Designing a minibinder against sporulation initiation phosphotransferase F

The target is sporulation initiation phosphotransferase F from Myxococcales, or possibly one domain of it.

Target sequence: MKVLIADDEPRIAKSLARIIESYGYEPTLARDGLEAWELFAEDPQIWGLVITDIRMPKLDGVALVKRIRACGSDIRVVFISGHGEVPDVEGVAPAMFLAKPFRRAQLLDALNGI

Starting binder: QRYSAREIFALFRAIVEALERGASVEEVKRMLREGRLEPPADDAGVPPYPIPVPASMTREEMLREIEATARLVRARRQ

Predicted structure:
Amino acid sequence: MKVLIADDEPRIAKSLARIIESYGYEPTLARDGLEAWELFAEDPQIWGLVITDIRMPKLDGVALVKRIRACGSDIRVVFISGHGEVPDVEGVAPAMFLAKPFRRAQLLDALNGI
Amino acid sequence: QRYSAREIFALFRAIVEALERGASVEEVKRMLREGRLEPPADDAGVPPYPIPVPASMTREEMLREIEATARLVRARRQ
């Protein structure tokens, strides 16, 4: 399964990728929401999961997912939420939300709830 | 009656907070049935637990999710 990971923090992105690889999935990293959108839009059908931070430069995670939904995709999405963030979730469902900091097990629970 | 995505997100935030304060699963279910679950203030953020936000959810589906959520809260506290 190909997984798109959108996060502008390199250490967090690499940590997510390692967890995803440990589950036999194929991570692709994007450093901001616009890069993530461009990767998704190039071939929308190859992706099985999107993991996105909410705050990112150029295009935030909510805006990214709204564009994905506008394509007609119901791809599974996990949002990674920073402290004090409560995003407007209209138009992004179906989705899972996971606040940081989180443990490996909590990310795995989010993946299994999908 | 179905909850919207916005309502589900708010209700799950409230459920986690009640469970973290020590409310029992049955007490939280009662609060949901009675419409007494109030979400925390926005500056409290999202709790460090997975929160599912499907496009819609019935009250019965939400009641079932409370049990699963309680297991996650209990595991984190230990």
């Amino acid at each position: 399964m190909k997984v798109l990971i959108a996060d502008d923090e390199p250490r967090i992105a690499k940590s997510l990728a390692r967890i995803i690889e440990s589950y036999g999935y194929e991570p692709t990293l994007a450093r901001d929401g616009l890069e993530a959108w461009e990767l998704f839009a190039e071939d929308p059908q190859i992706w099985g999961l999107v993991i996105t931070d909410i705050r990112m430069p150029k295009l935030d995670g909510v805006a990214l997912v709204k564009r994905i939904r506008a394509c007609g995709s119901d791809i599974r999405v996990v949002f990674i939420s920073g402290h004090g963030e409560v995003p407007d979730v209209e138009g992004v469902a179906p989705a899972m939300f996971l606040a940081k900091p989180f443990r490996r097990a909590q990310l795995l629970d989010a993946l299994n709830g999908i | 009656q179905r909850y919207s995505a916005r309502e589900i997100f708010a209700l799950f935030r409230a459920i986690v907070e009640a469970l973290e304060r020590g409310a029992s699963v049955e007490e939280v279910k009662r609060m949901l049935r009675e419409g007494r679950l109030e979400p925390p203030a926005d500056d409290a953020g999202v709790p460090p637990y997975p929160i599912p936000v499907p496009a819609s959810m019935t009250r019965e589906e939400m009641l079932r999710e409370i049990e699963a959520t309680a297991r996650l809260v209990r595991a984190r506290r230990q």

The binding outcomes here are judged from predicted structures of the interface, so neither structures nor outcomes are measured.

1. Y49H+V53Y ranks worse than the starting design, which remains the running best. Binder Val53 sits on a strand, hydrogen bonding backbone to backbone with target Ala95 and resting against target Phe97, while Tyr49 in the preceding loop only grazes the target. The mutant cannot be placed with confidence. Tyrosine may be too bulky at 53, but the histidine could also contribute.

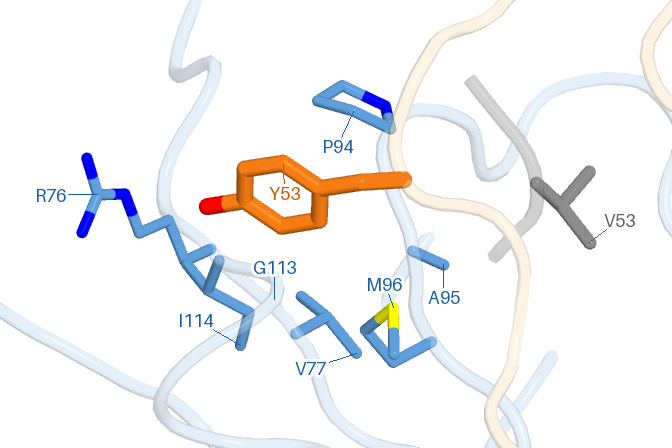
V53Y overlaid on the earlier pose, with the old side chain gray, the new one orange and target residues, including Pro94, Ala95 and Met96, blue. Each close-up shows one of several predicted models, with close polar atoms joined by dashes; some don't hold up in repeat predictions, and the text doesn't count them.

2. I51P+V53S comes out far behind in the prediction. Binder Ile51 and Val53 pair their backbones with target Phe97 and Ala95, and no reliable complex emerges once they are replaced. Proline has no amide hydrogen to donate and fits strands poorly, while serine gives up valine's nonpolar surface. Either could undermine the pairing.

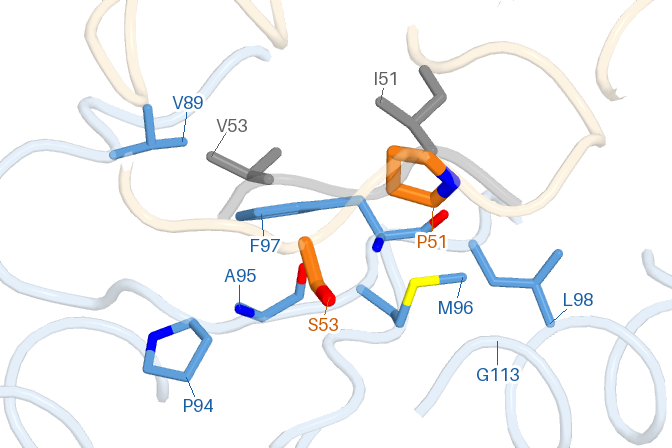
I51P+V53S overlaid on the earlier pose, near target Ala95, Met96 and Phe97.

3. V53I leaves predicted affinity about the same and is not kept. Binder Ile53 retains the backbone bond to target Ala95 and the contact with Phe97, although binder Pro50 loses its contact with target Asp109. The site seems to tolerate an extra carbon when the side chain stays hydrophobic and beta-branched.

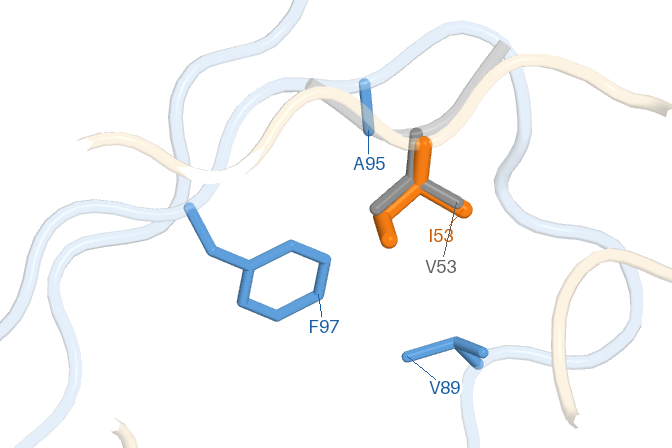
V53I with target Val89, Ala95 and Phe97.

4. P47T+P50F is predicted to weaken binding. In the binder's loop, Pro47 only brushes target Ala99, whereas Pro50 lies against target Leu98, Asp109 and Ala110. The mutant's position on the target is uncertain. Removing both prolines may loosen the loop, and phenylalanine may not fit where the compact Pro50 ring does.

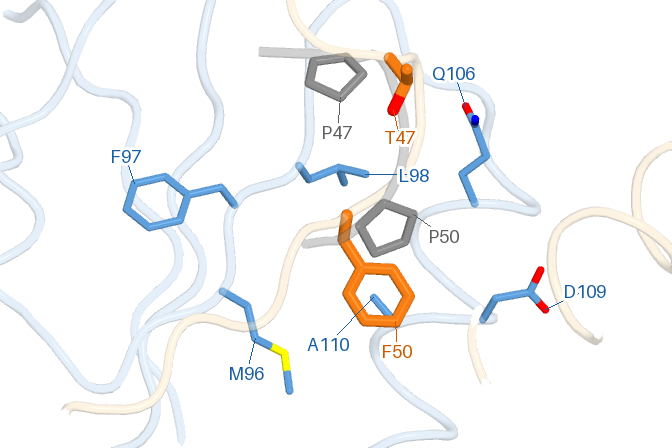
P47T+P50F with target Leu98, Gln106, Asp109 and Ala110.

5. V53E makes the design much less likely to bind, by the model. No dependable pose replaces the one in which binder Val53 meets target Ala95 and Phe97. Since this mutation comes alone, the loss belongs to position 53. The likely cause is the cost of putting a charged carboxylate against a nonpolar patch.

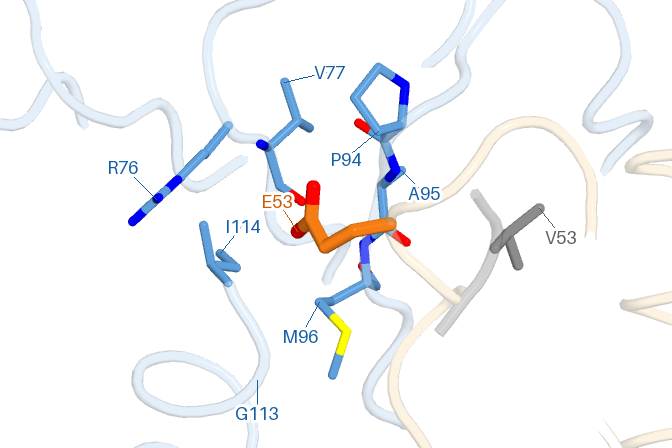
V53E overlaid on the earlier pose, near target Pro94, Ala95 and Met96.

6. E65M ranks better and becomes the running best. Position 65 is on the binder's third helix, and neither glutamate nor methionine makes a lasting contact with the target in this comparison, so the contacts do not explain the gain. Swapping a charge for a flexible nonpolar chain that favors helices might help indirectly.

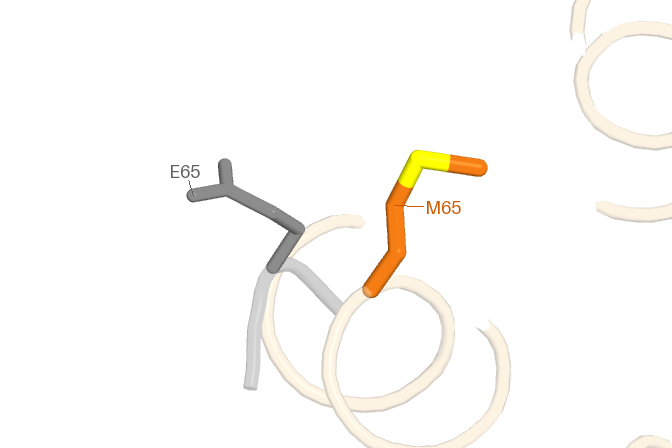
E65M, with no target residue near enough to draw.

7. With G45F+I51F+V53A, predicted affinity is much lower. Binder Gly45 skims target Gly84, Glu85 and Val86 from the loop, while Ile51 and Val53 form the strand pairing. The mutant has no convincing placement. It adds aromatic bulk at 45 and 51, shrinks the side chain at 53 and removes beta-branching from both strand positions, any of which could be costly.

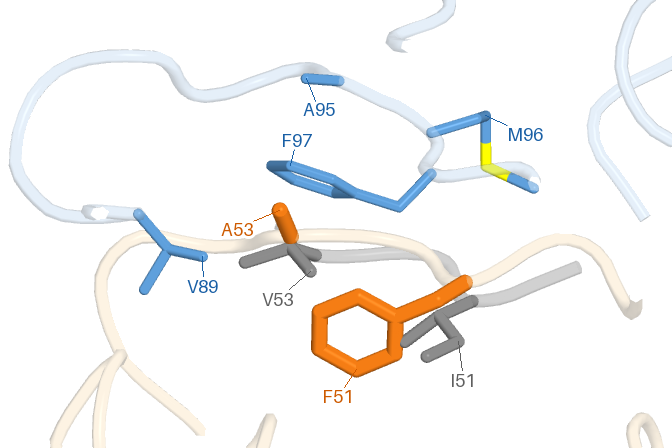
I51F+V53A with target Val89, Ala95, Met96 and Phe97.

8. R33A+P54R+R64A comes out ahead, and all three mutations join E65M in the running best. Just past the binder's strand, Pro54 hardly reaches target Ala93 and Pro94, but Arg54 hydrogen bonds to the backbone of target Ala95. Positions 33 and 64, on the binder's second and third helices, have no regular target partner before or after.

The surrounding packing also shifts. Binder Val53 trades target Phe97 for Val89 and Ala95, and binder Pro48 settles against target Gln106, while binder Val46 and Pro52 lose contact with target Ser81 and Met96, respectively. The new hydrogen bond is a plausible source of the gain, but its effect cannot be separated from that of the alanines.

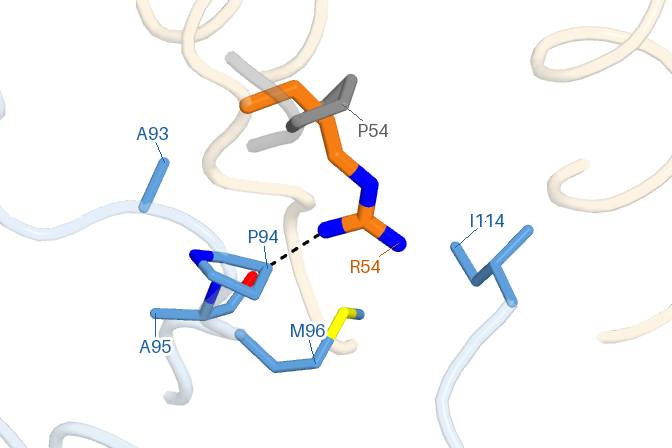
P54R with target Ala93, Pro94, Ala95 and Met96.

9. A18L+D42R is predicted to strengthen binding, and both mutations are carried forward. Position 18 on the binder's first helix makes no consistent target contact with either side chain. In the loop, binder Asp42 leans on target Val86, which Arg42 only grazes, so the contacts offer no clear reason for the gain. Leucine might stabilize the binder, or arginine might suit the negative charge around target Glu85 and Asp88.

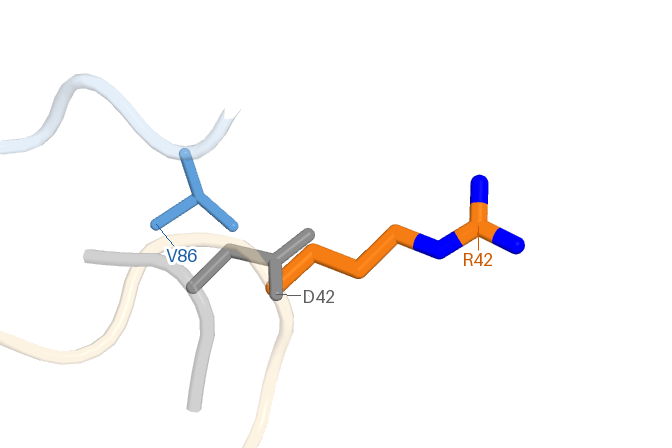
D42R with target Val86.

10. E34D+P48Q+V53S ranks far worse than the new running best. Binder Pro48 normally nestles against target Phe102 and Gln106, with a backbone hydrogen bond to the latter, and binder Val53 covers target Val89, Ala93 and Ala95. Glu34, on the binder's second helix, has no stable target partner. The mutant yields no trustworthy complex, perhaps because polar side chains now face separate packing sites at once.

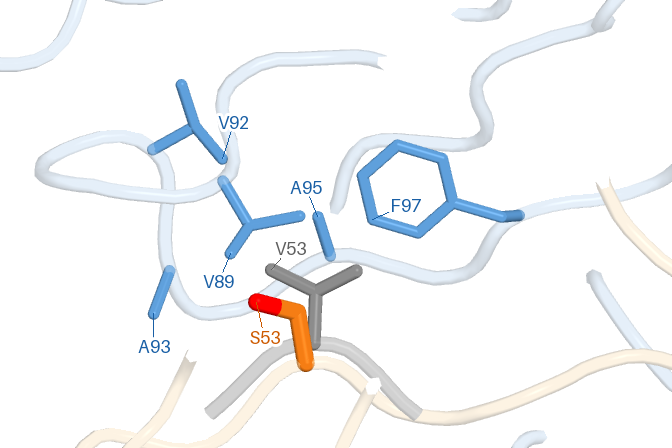
V53S with target Val89, Ala93, Ala95 and Phe97.

11. F9Y+V53S+L72R falls far behind in the prediction, and the binder sits differently on the target. Binder Phe9, on the first helix, contacts target Pro87, Val89 and Phe97, whereas Tyr9 meets Val86 and Phe97. Binder Ser53 loses the backbone bond to target Ala95, and Arg72 on the third helix gives up leucine's contacts with target Asp109 and Ile114. Each mutation adds polarity at a packing position, which may explain the shift, though none can be singled out.

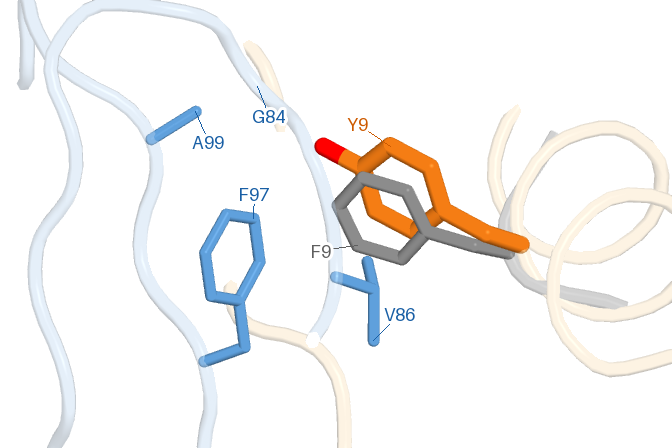
F9Y with target Gly84, Val86, Phe97 and Ala99, the old binder overlaid on the new pose.

12. A44K lowers predicted affinity. Neither side chain at this binder loop position holds a contact with the target. Elsewhere, however, binder Arg13, Val53 and Leu72 lose their respective contacts with target Val86, Ala93 and Ile114. Lysine may alter the loop enough to change how the whole binder is seated.

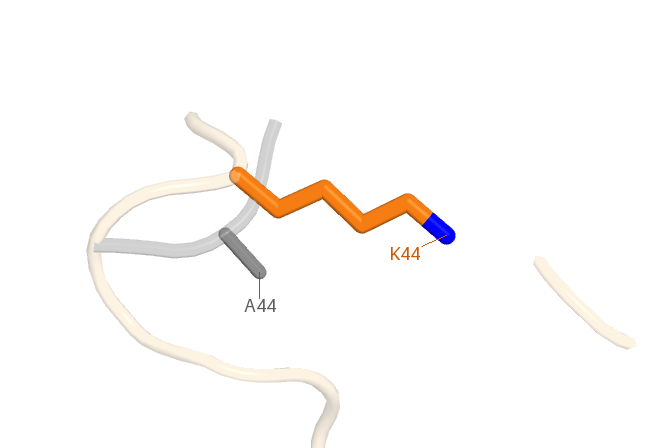
A44K, the old binder overlaid on the new pose, with no target residue near enough to draw.

13. P50A+V53L is predicted to weaken binding greatly. Binder Ala50 keeps proline's contact with target Ala110 but not Asp109. Binder Leu53 preserves the backbone bond to target Ala95 and reaches Phe79, Pro87 and Phe97 in place of Val89 and Ala93. On the binder's first helix, Ala5 now touches target Val89, but Arg6 loses its salt bridges to target Asp88 and Glu90. The new hydrophobic packing apparently fails to make up for what is lost.

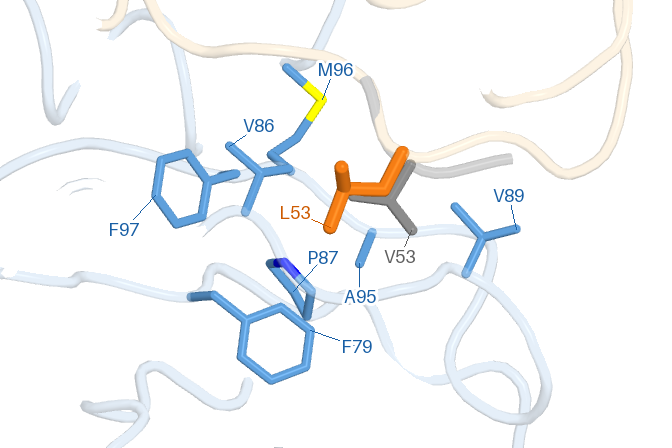
V53L with target Phe79, Pro87, Ala95 and Phe97.

14. I51V is much less likely to bind, by the model. Binder Val51 still pairs with the backbone of target Phe97 and lies against that residue, just as isoleucine does. Yet binder Arg6 again separates from target Asp88 and Glu90 as binder Ala5 meets target Val89. Isoleucine's extra carbon may help set the position of the first helix, so even a conservative swap can have effects some way off.

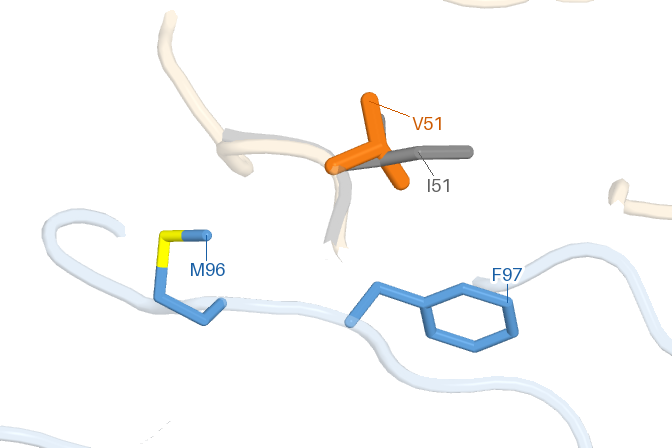
I51V with target Met96 and Phe97.

15. I51F+V53I+M65Y ranks far worse. The strand pairing survives, with binder Phe51 adding target Val86 and binder Ile53 adding target Phe79, Pro87 and Phe97. Binder Met65, which in the running best now rests on target Ile114, becomes a tyrosine that scarcely reaches it. Binder Pro50 and Leu72 gain contacts with target Gln106 and Ala105, but the Arg6 salt bridges disappear again. V53I was neutral in the starting design, so suspicion falls more on the aromatic replacements.

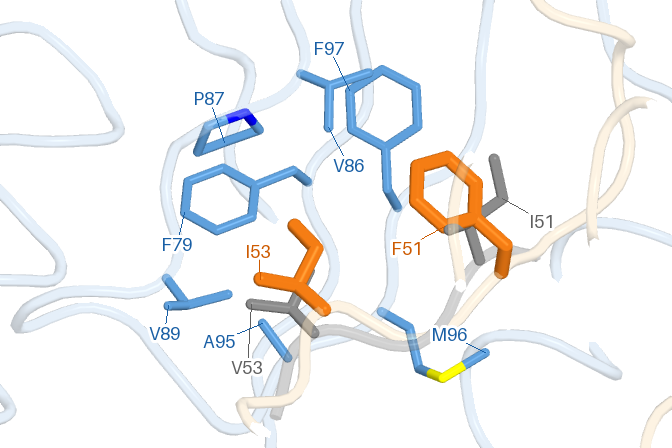
I51F+V53I with target Phe79, Val86, Pro87 and Phe97.

16. R13L+P48Q+Y49I comes out behind the running best. Binder Leu13 lacks arginine's contact with target Val86. Binder Gln48 touches target Pro101, giving up proline's hold on Phe102 and Gln106, including the backbone hydrogen bond, while position 49 stays marginal. Binder Arg76 also loses its contact with target Ala105 and its salt bridge to Asp109. A looser fit along this target helix could account for part of the drop.

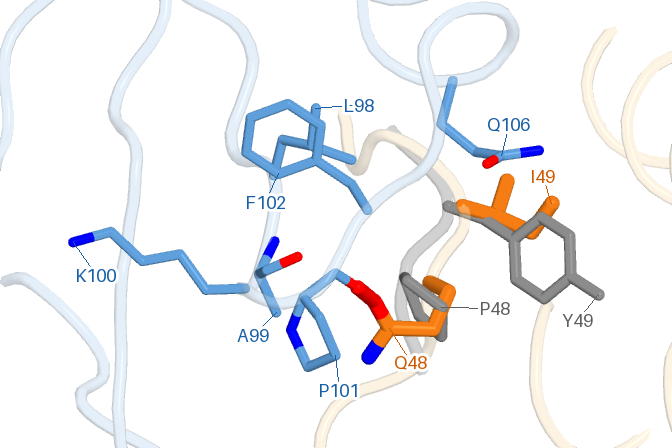
P48Q+Y49I with target Leu98, Pro101, Phe102 and Gln106.

17. For R6I+F9M+R76W, predicted affinity is far lower. The mutations remove the charges that pair binder Arg6 with target Asp88 and Glu90, and binder Arg76 with target Asp109. They also replace the binder's Phe9 ring, which lies on target Pro87, Val89 and Phe97, with a flexible chain. No reliable pose results, and any of these losses could be responsible.

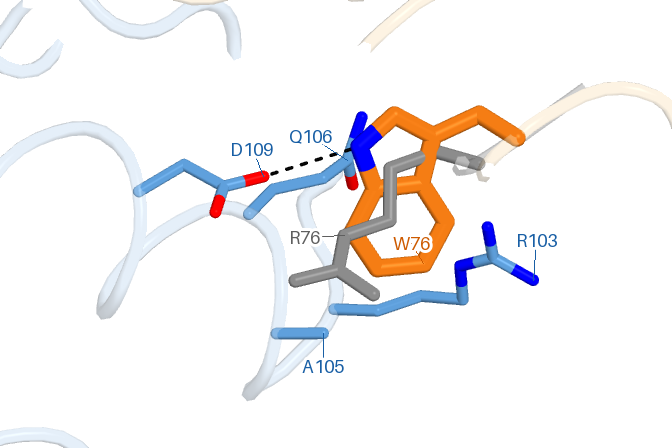
R76W with target Arg103, Ala105, Gln106 and Asp109.

18. P47M ranks worse. Binder Pro47 makes only glancing contact with target Ala99, and Met47 finds no steady partner. Its neighbors change more: binder Val46 leaves target Ala99 and binder Pro48 stops packing against target Phe102 and Gln106, although binder Tyr49 picks up target Asp109. Pro47 probably matters by holding the loop in shape.

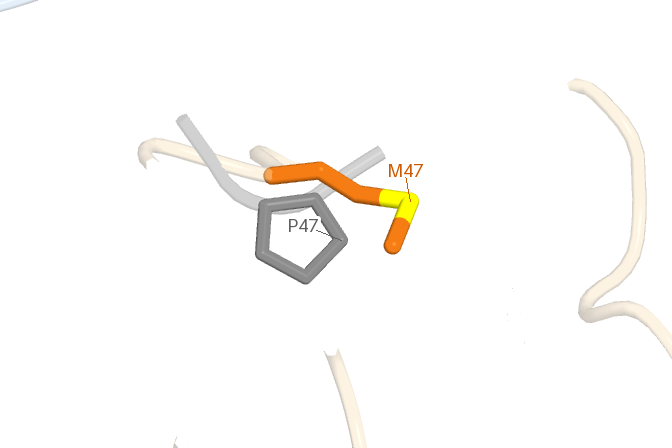
P47M, with no target residue near enough to draw.

The best design overall is mutant 9, which carries A18L+R33A+D42R+P54R+R64A+E65M. It ranks far better than the start, and its interface is predicted with confidence.

Final binder: QRYSAREIFALFRAIVELLERGASVEEVKRMLAEGRLEPPARDAGVPPYPIPVRASMTREEMLAMIEATARLVRARRQ

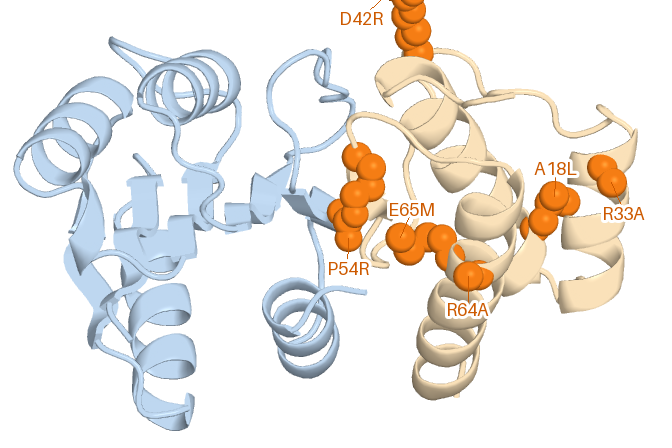
The final complex, with the target pale blue, the binder pale orange and side chains that differ from the start as orange spheres.

The predictions favor a binder strand that pairs with the backbone of target Ala95 and Phe97 and carries hydrophobic, beta-branched side chains. That means isoleucine at binder position 51 and valine at 53, where isoleucine is also tolerated in the starting design. Binder Arg54 adds a hydrogen bond beside this pairing, though its benefit is seen only alongside other mutations. Ahead of the strand, the favored loop keeps Pro47, apparently for shape, with Pro48 and Pro50 against target Phe102, Gln106, Asp109 and Ala110.

Around that center, the favored design places binder Phe9 on target Pro87, Val89 and Phe97, and the nonpolar binder residues Met65, Ala68 and Leu72 on target Ile114. Positive charges meet the acidic patches on either side, with binder Arg6 at target Asp88 and Glu90 and binder Arg76 at target Asp109.

The clearest things to avoid in the binder, each tested alone, are glutamate at 53, valine at 51, methionine at 47 and lysine at 44. Serine at 53 and replacements of Pro48 or Pro50 also fare poorly, though only combinations test them. Extra hydrophobic contact is no guarantee of higher predicted affinity, since every mutant that gains it while losing the Arg6 salt bridges comes out far behind.